Interviewer: The target is a DUF4267 domain-containing protein from Kwoniella.

Target sequence: MSSFKPVIQGFTPVIGLALVGSGAYGIFKPLNMAHIFGILNAGEPEVLFYPGLAGRNLAAGIAVLSLSYQRQYKPLGTFLLSWMIVGFVDTWICLTNPKVVNTWIHVMNTCILAVVAPGLLDWW

Starting minibinder sequence: MSKKEKVIKAAEELLDKSIKTGNIFNAILAIFTLFFMKVTGGEFLSDEEKDELIEDLKERKAQ

The predicted pose of the binder on its target:
């Protein structure tokens, strides 16, 4: 892995910016994202959950950018490895909903993490 | 050709091989390498680091 280390480490800001961007977008434009959950109240409450998800992406993106800036790649690798759970869950949701068209995005994101996180941890 | 161009060529060749063989891991590495080289212009790698990267890209293609 040593020859690819600068490449993998250099890609971590891209991951962080993607999370910040998607998080910010989801906070301000929640209706542009798919709805998956049932909502207890009638009306527009269905979108109340999405800013919470988007806020979690924003927080994760800030954490990724901060750890990448500090060059703390082992803690970053651990975080991104655990973040793969999000990728698996999102993919599972898409696979169990036949009208979702963005399954490939979640699969690709999960594959990217499967390369980056073990690489940061020196597993390959 | 320049060391930067050699890295890009090796990564493109790895990507082509990886797509043909279904090696998703190497395809992602090739894409990361291409993105890194195009964004940074290779300015963060020494000539020695570029040579090592070229060798590893070729080694992965040969697998």
């Amino acid at each position: 892995m040593s020859s690819f280390k600068p490449v993998i480490q250099g890609f971590t800001p891209v991951i962080g910016l993607a999370l910040v961007g998607s998080g910010a977008y989801g906070i301000f434009k929640p209706l542009n994202m798919a709805h998956i959950f049932g909502i207890l109240n009638a009306g527009e409450p269905e979108v109340l959950f999405y800013p919470g998800l988007a806020g979690r992406n924003l927080a994760a993106g800030i954490a990724v950018l901060s750890l990448s800036y500090q060059r703390q790649y082992k803690p970053l690798g651990t975080f991104l490895l655990s973040w793969m759970i999000v990728g698996f869950v999102d993919t599972w949701i898409c696979l169990t909903n036949p009208k979702v068209v963005n399954t490939w995005i979640h699969v690709m994101n999960t594959c990217i993490l499967a390369v980056v996180a073990p690489g940061l941890l020196d597993w390959w | 050709m320049s060391k930067k161009e050699k890295v890009i060529k090796a990564a493109e060749e790895l990507l082509d091989k990886s797509i043909k063989t279904g090696n998703i891991f190497n395809a992602i590495l090739a894409i990361f390498t291409l993105f890194f080289m195009k964004v940074t212009g290779g300015e963060f790698l020494s000539d020695e680091e570029k040579d090592e990267l070229i060798e590893d890209l070729k080694e992965r293609k040969a697998q």

Designer: All structures and binding outcomes here are computed predictions, not experimental measurements.

Interviewer: How does the first round's binder mutation, F25M, fare?

Designer: It scores below the starting design. A flexible methionine replaces an aromatic ring in helix 2, but neither version has a reliable placement on the target, so contacts cannot explain the drop.

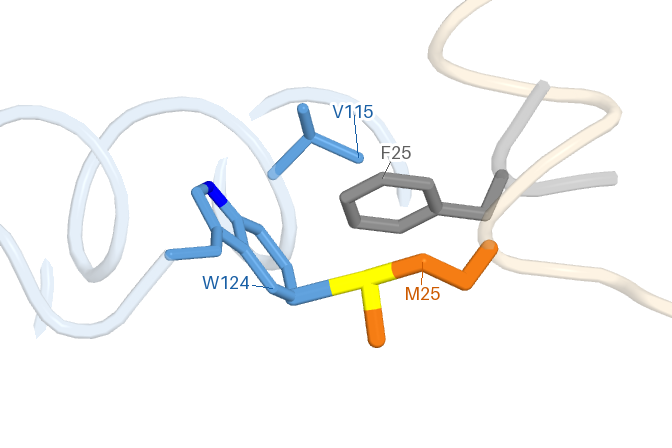
F25M with target V115 and W124, showing the old side chain in gray, the new in orange and target residues in blue. In every panel, a dashed line is a polar contact in that particular model; the discussion ignores those that don't recur across predictions.

Interviewer: What about L53T, in helix 3?

Designer: It is inferior by the score. Threonine is more polar than leucine and less suited to a helix, which may matter, but the binding pose remains uncertain.

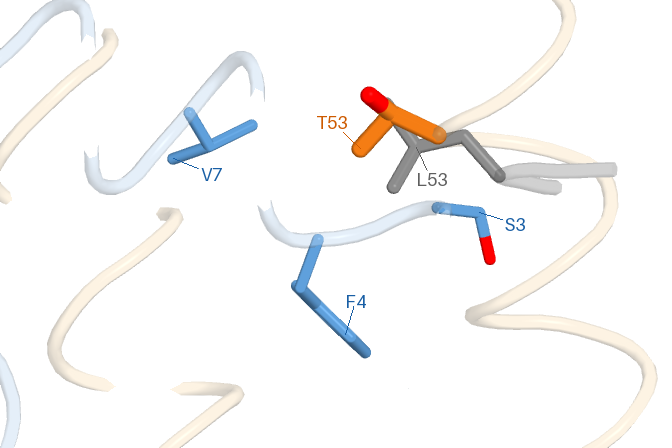
L53T with target S3, F4 and V7.

Interviewer: And L57R, a turn further along?

Designer: That also scores below the start. A hydrophobic side chain becomes positively charged, with no dependable pose to show what either one touches.

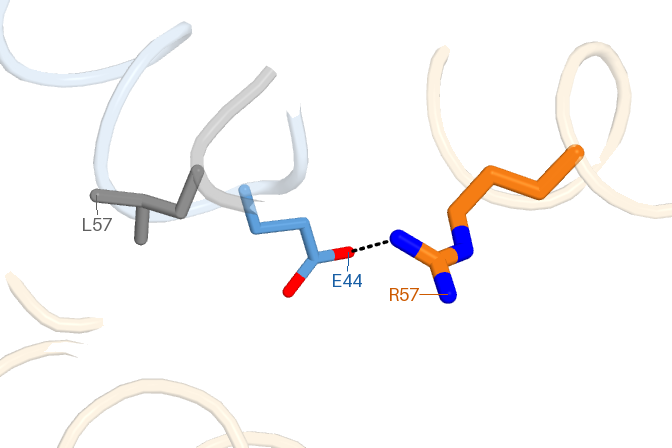
L57R with target E44, the old binder overlaid on the new pose.

Interviewer: What does L53R do?

Designer: By the score, it is inferior. Both polar replacements lose to leucine, suggesting a hydrophobic preference here, though the binder's placement is still unresolved.

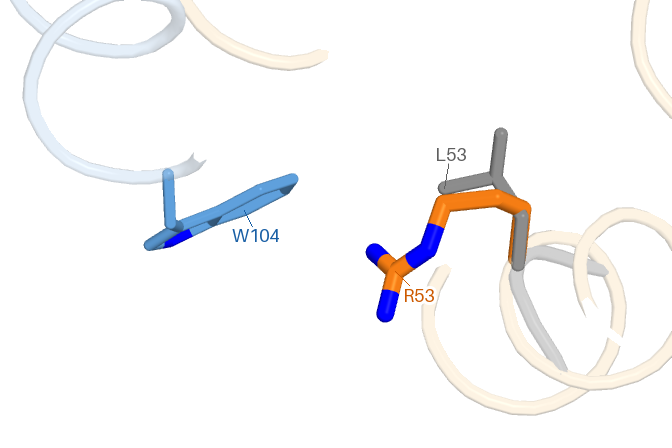
L53R with target W104, the old binder overlaid on the new pose.

Interviewer: How about T40R, in helix 2?

Designer: It scores far above the start and becomes the parent sequence, on which the next mutation is made. The binder now has a credible pose, where the threonine version had none. Arginine's longer reach may help, but it only grazes target G10 and P13, which hardly explains so large a gain.

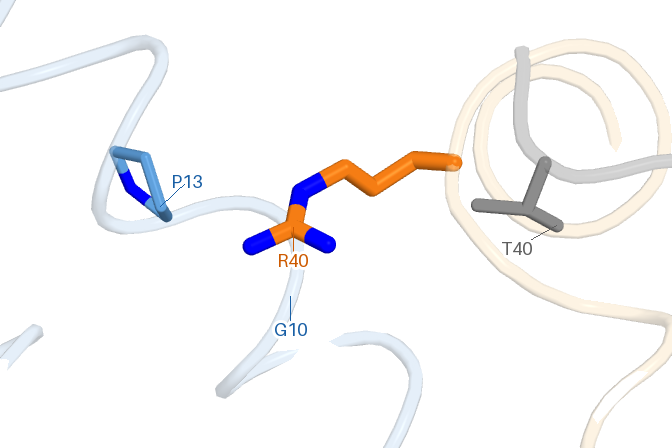
T40R with target G10 and P13.

Interviewer: What happens with D56L, in helix 3?

Designer: It scores far below the parent sequence. The aspartate hydrogen-bonds to target S3 and rests against target F4. Leucine's side chain cannot make that bond, and the pose becomes uncertain, so this polar contact probably helps position the binder.

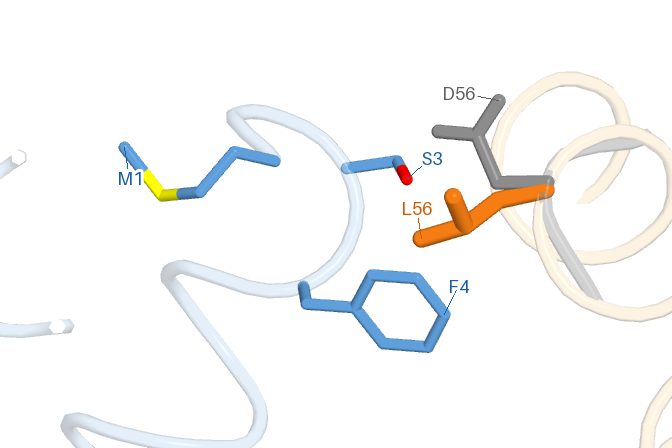
D56L with target M1, S3 and F4, the variant overlaid on the earlier pose.

Interviewer: And L53G?

Designer: It is far inferior by the score. Leucine sits against target S3 and F4, whereas the glycine variant has no reliable placement. Glycine offers no side chain for packing and tends to loosen helices, and either effect could contribute.

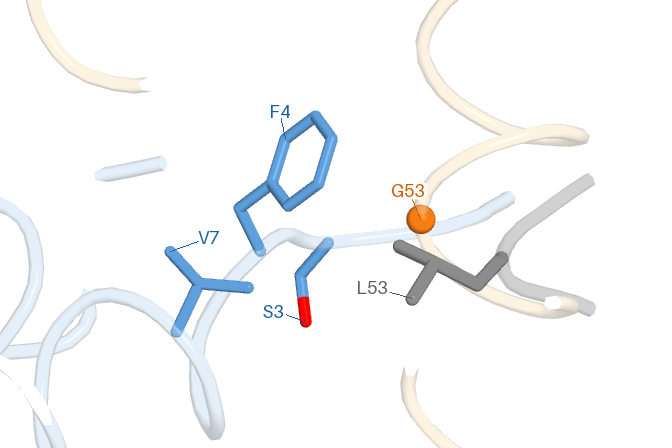
L53G with target S3, F4 and V7.

Interviewer: What about the neighbouring mutation, E52N?

Designer: It scores below the parent sequence. Both side chains only brush target S3. Binder L29 gains contact with target V115, and binder D56 gains packing against target S3, so the contacts leave the loss unexplained.

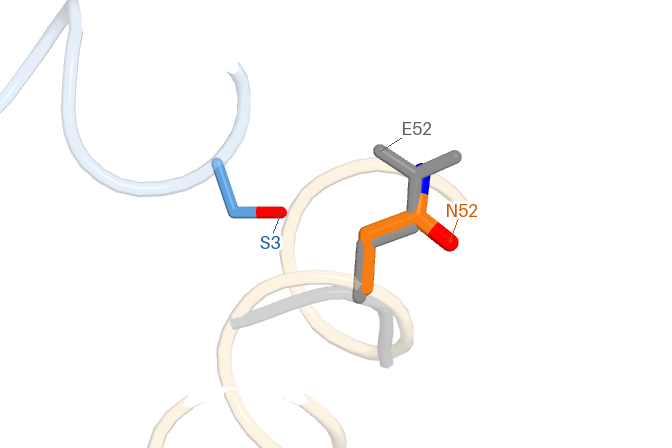
E52N with target S3.

Interviewer: How does F32I, in helix 2, fare?

Designer: It is superior by the score and joins T40R in the parent sequence. Phenylalanine lies against target I8, F11, I112, V115 and V116, of which isoleucine keeps only F11 and V115. However, binder I28 now meets target M108 and I112, and binder F36 shifts from target P6 to G10. The smaller hydrophobic side chain plausibly lets its neighbours settle better against the target's helices.

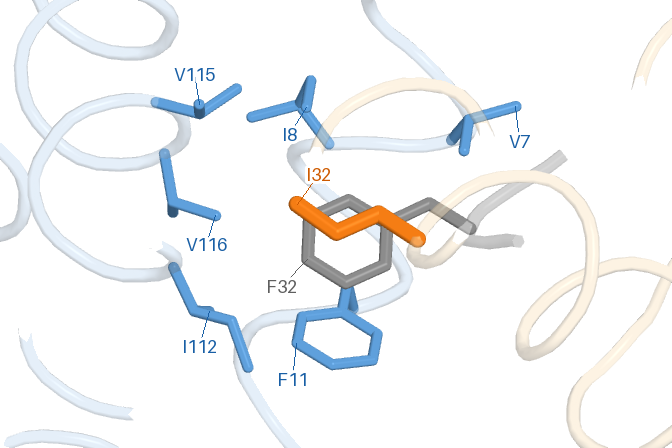
F32I with target V7, I8, F11, I112, V115 and V116.

Interviewer: What does R40Q do?

Designer: It scores above the parent sequence, so glutamine is carried forward alongside I32. Arginine only skims target G10, P13 and V14. Glutamine hydrogen-bonds to the backbone of target G10 and packs against V14, although binder I32 loses target V115. Glycine leaves the target's backbone accessible, and a neutral amide may suit that spot in a hydrophobic surface better than a charge does.

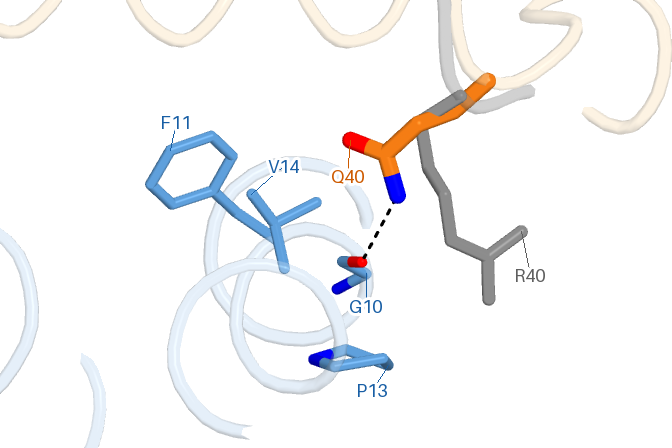
R40Q with target G10, F11, P13 and V14.

Interviewer: And F36N, in the same helix?

Designer: It scores about level with the parent sequence and is not kept. Phenylalanine contacts target V7 and G10, asparagine only V7. Binder Q40 loses target V14, while binder I24, L29 and I32 pick up target C111, V115 and V7, respectively. These changes may offset one another.

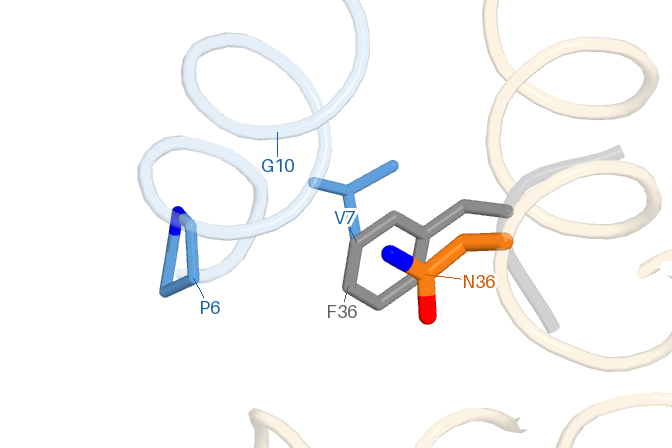
F36N with target P6, V7 and G10.

Interviewer: What comes of the round with F25I?

Designer: The variant is far inferior by the score. Phenylalanine packs against target V115 and W124, while isoleucine scarcely reaches V115. Binder I24, L29 and I32 gain contacts, but binder I28 loses target M108 and binder Q40 loses target V14. A short, branched side chain seems a poor substitute for a flat ring beside tryptophan.

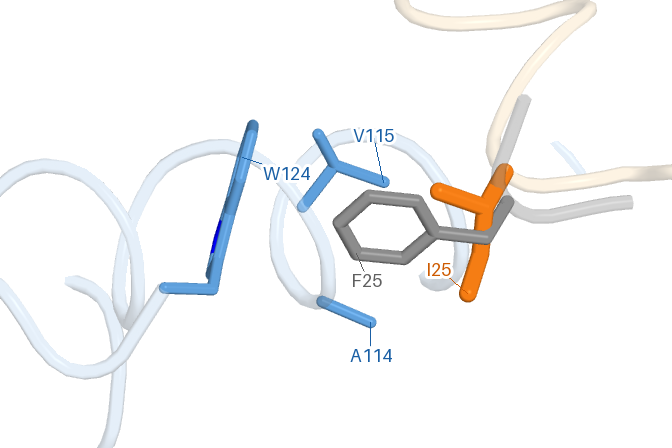
F25I with target A114, V115 and W124.

Interviewer: How about L57Y?

Designer: It scores far below the parent sequence. Leucine nestles against target F4, which tyrosine only grazes. Some new contacts appear with target F4 and V7, but binder Q40 loses its hydrogen bond, and binder L29 and L53 lose target W124 and S3, respectively. The bulkier ring may shift the whole interface.

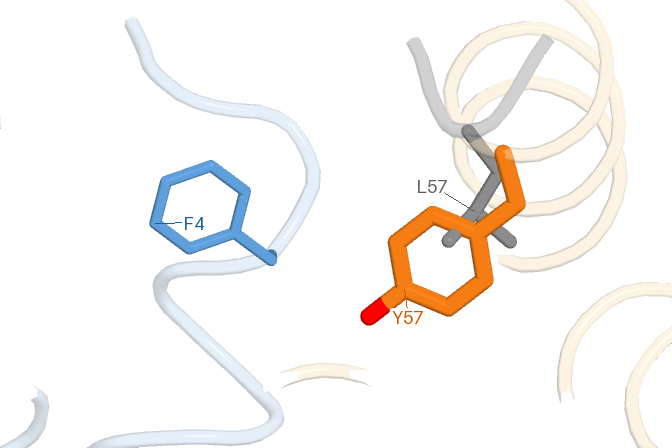
L57Y with target F4.

Interviewer: And E52I?

Designer: It is inferior by the score. The faint contact with target S3 is unchanged and offers no explanation. Since asparagine also loses here, glutamate's charge or its tendency to form helices may be useful.

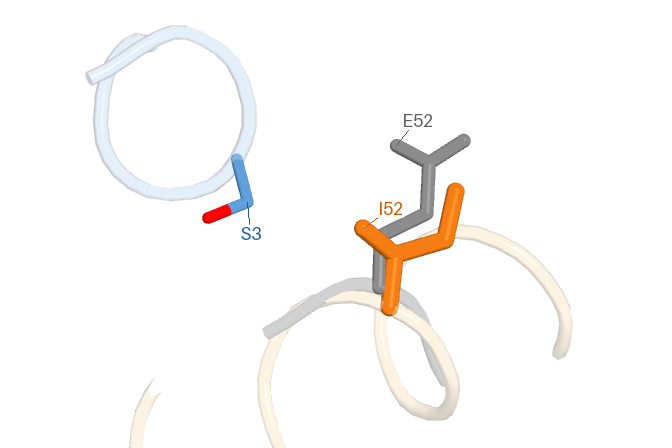
E52I with target S3.

Interviewer: What happens with F25Y?

Designer: It scores far below the parent sequence. Tyrosine retains the packing against target V115 and W124 and even adds a hydrogen bond to W124, so the contacts do not account for the drop. Perhaps stripping water from the hydroxyl costs more than the bond returns.

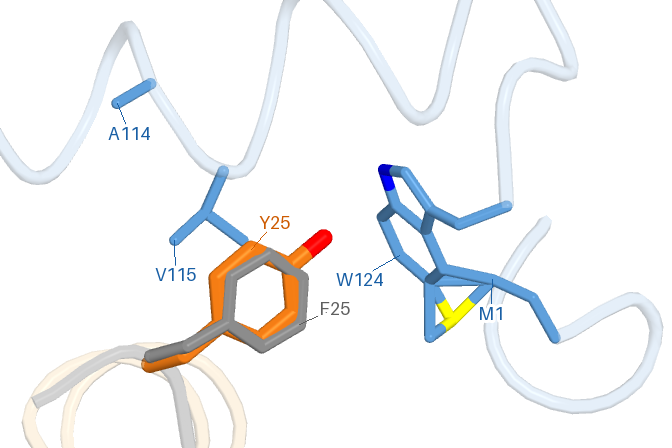
F25Y with target M1, A114, V115 and W124.

Interviewer: What about I32F, which restores the starting residue?

Designer: By the score, it is far inferior. Isoleucine now contacts just target F11, and phenylalanine adds I8, I112, V115 and V116. Yet binder I28 loses target M108 and I112, and binder F36 loses target G10. This mirrors the earlier round at this position, supporting the idea that the ring makes its contacts at its neighbours' expense.

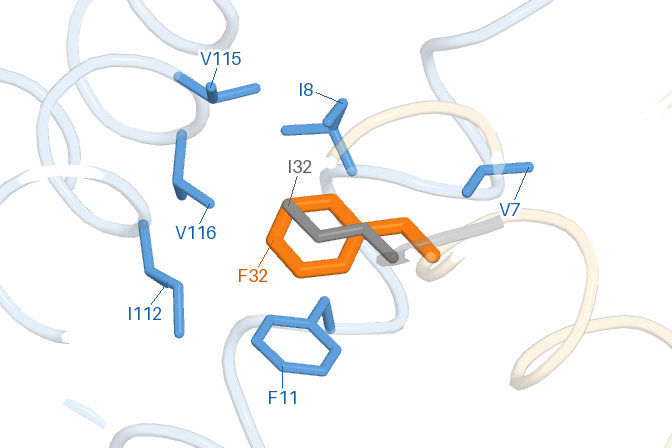
I32F with target V7, I8, F11, I112, V115 and V116.

Interviewer: How does R60N, in helix 3, fare?

Designer: It scores below the parent sequence. Arginine lies against target F4, which the shorter asparagine hardly reaches. Binder I32 gains target I8, apparently too little to make up for the lost length or charge.

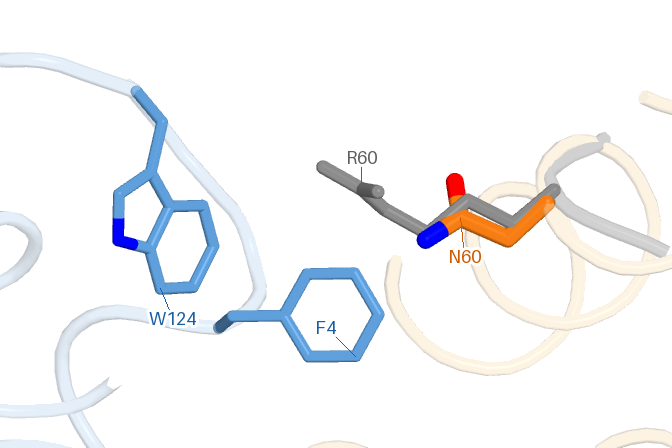
R60N with target F4 and W124.

Interviewer: And F36S?

Designer: The score is essentially unchanged, and phenylalanine stays. Serine gives up the packing against target V7 and G10, leaving a light touch on V7, while binder I32 gains target I8. With asparagine also tolerated, the ring appears dispensable.

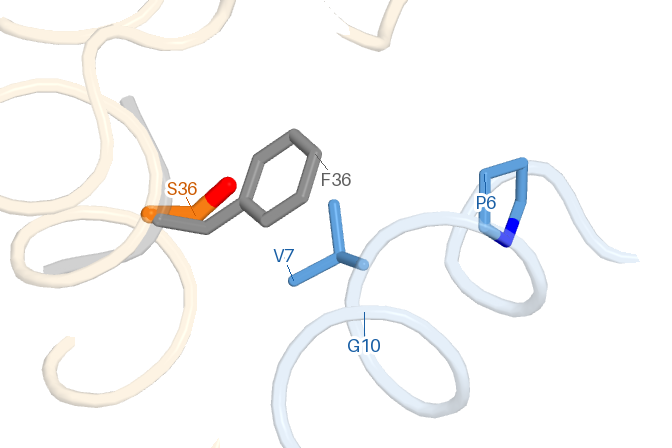
F36S with target P6, V7 and G10.

Interviewer: What does R60V do?

Designer: It is inferior by the score. Valine packs against target F4 as arginine does, so that contact alone cannot explain the difference. Both replacements here are shorter, uncharged and less favorable to helices, and any of those traits could matter.

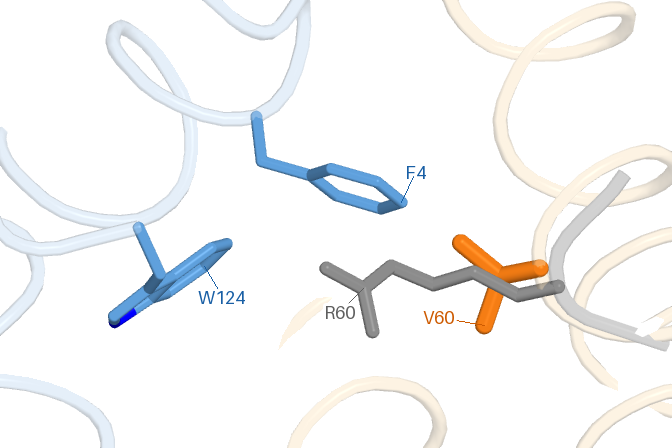
R60V with target F4 and W124.

Interviewer: Which design comes out best overall?

Designer: The F32I/T40Q variant, which scores far above the start and has a confidently predicted interface.

Its sequence: MSKKEKVIKAAEELLDKSIKTGNIFNAILAIITLFFMKVQGGEFLSDEEKDELIEDLKERKAQ

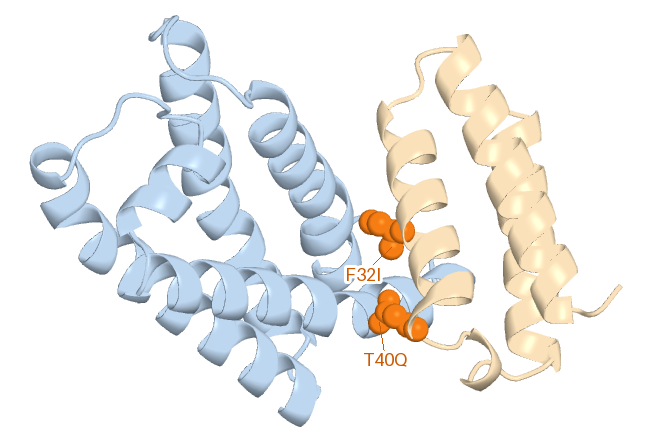
The final complex, with the target in pale blue, the binder in pale orange and the F32I/T40Q side chains as orange spheres.

Interviewer: What does this target want from a binder?

Designer: The predictions favor a mostly hydrophobic face with well-placed hydrogen bonds. On binder helix 2, that means phenylalanine at 25 against target V115 and W124, and a compact isoleucine at 32 against target F11, apparently leaving binder I28 room to cover target M108, C111, I112 and V115. Glutamine is favored at 40, bonding to the backbone of target G10. Binder L29, F35 and the loop residue L45 add hydrophobic packing, though they, like I28, are never varied.

On binder helix 3, the predictions favor leucines at 53 and 57 and arginine at 60 around target F4, with aspartate at 56 bonding to target S3. Binder position 36 tolerates small polar residues, while glutamate is preferred at 52 despite making little contact.

They disfavor a phenyl ring at binder position 32, tyrosine at 25 or 57, losing the ring at 25, polar residues or glycine at 53, and leucine at 56. Extra contacts from one side chain do not ensure better predicted binding, especially when its neighbours lose theirs.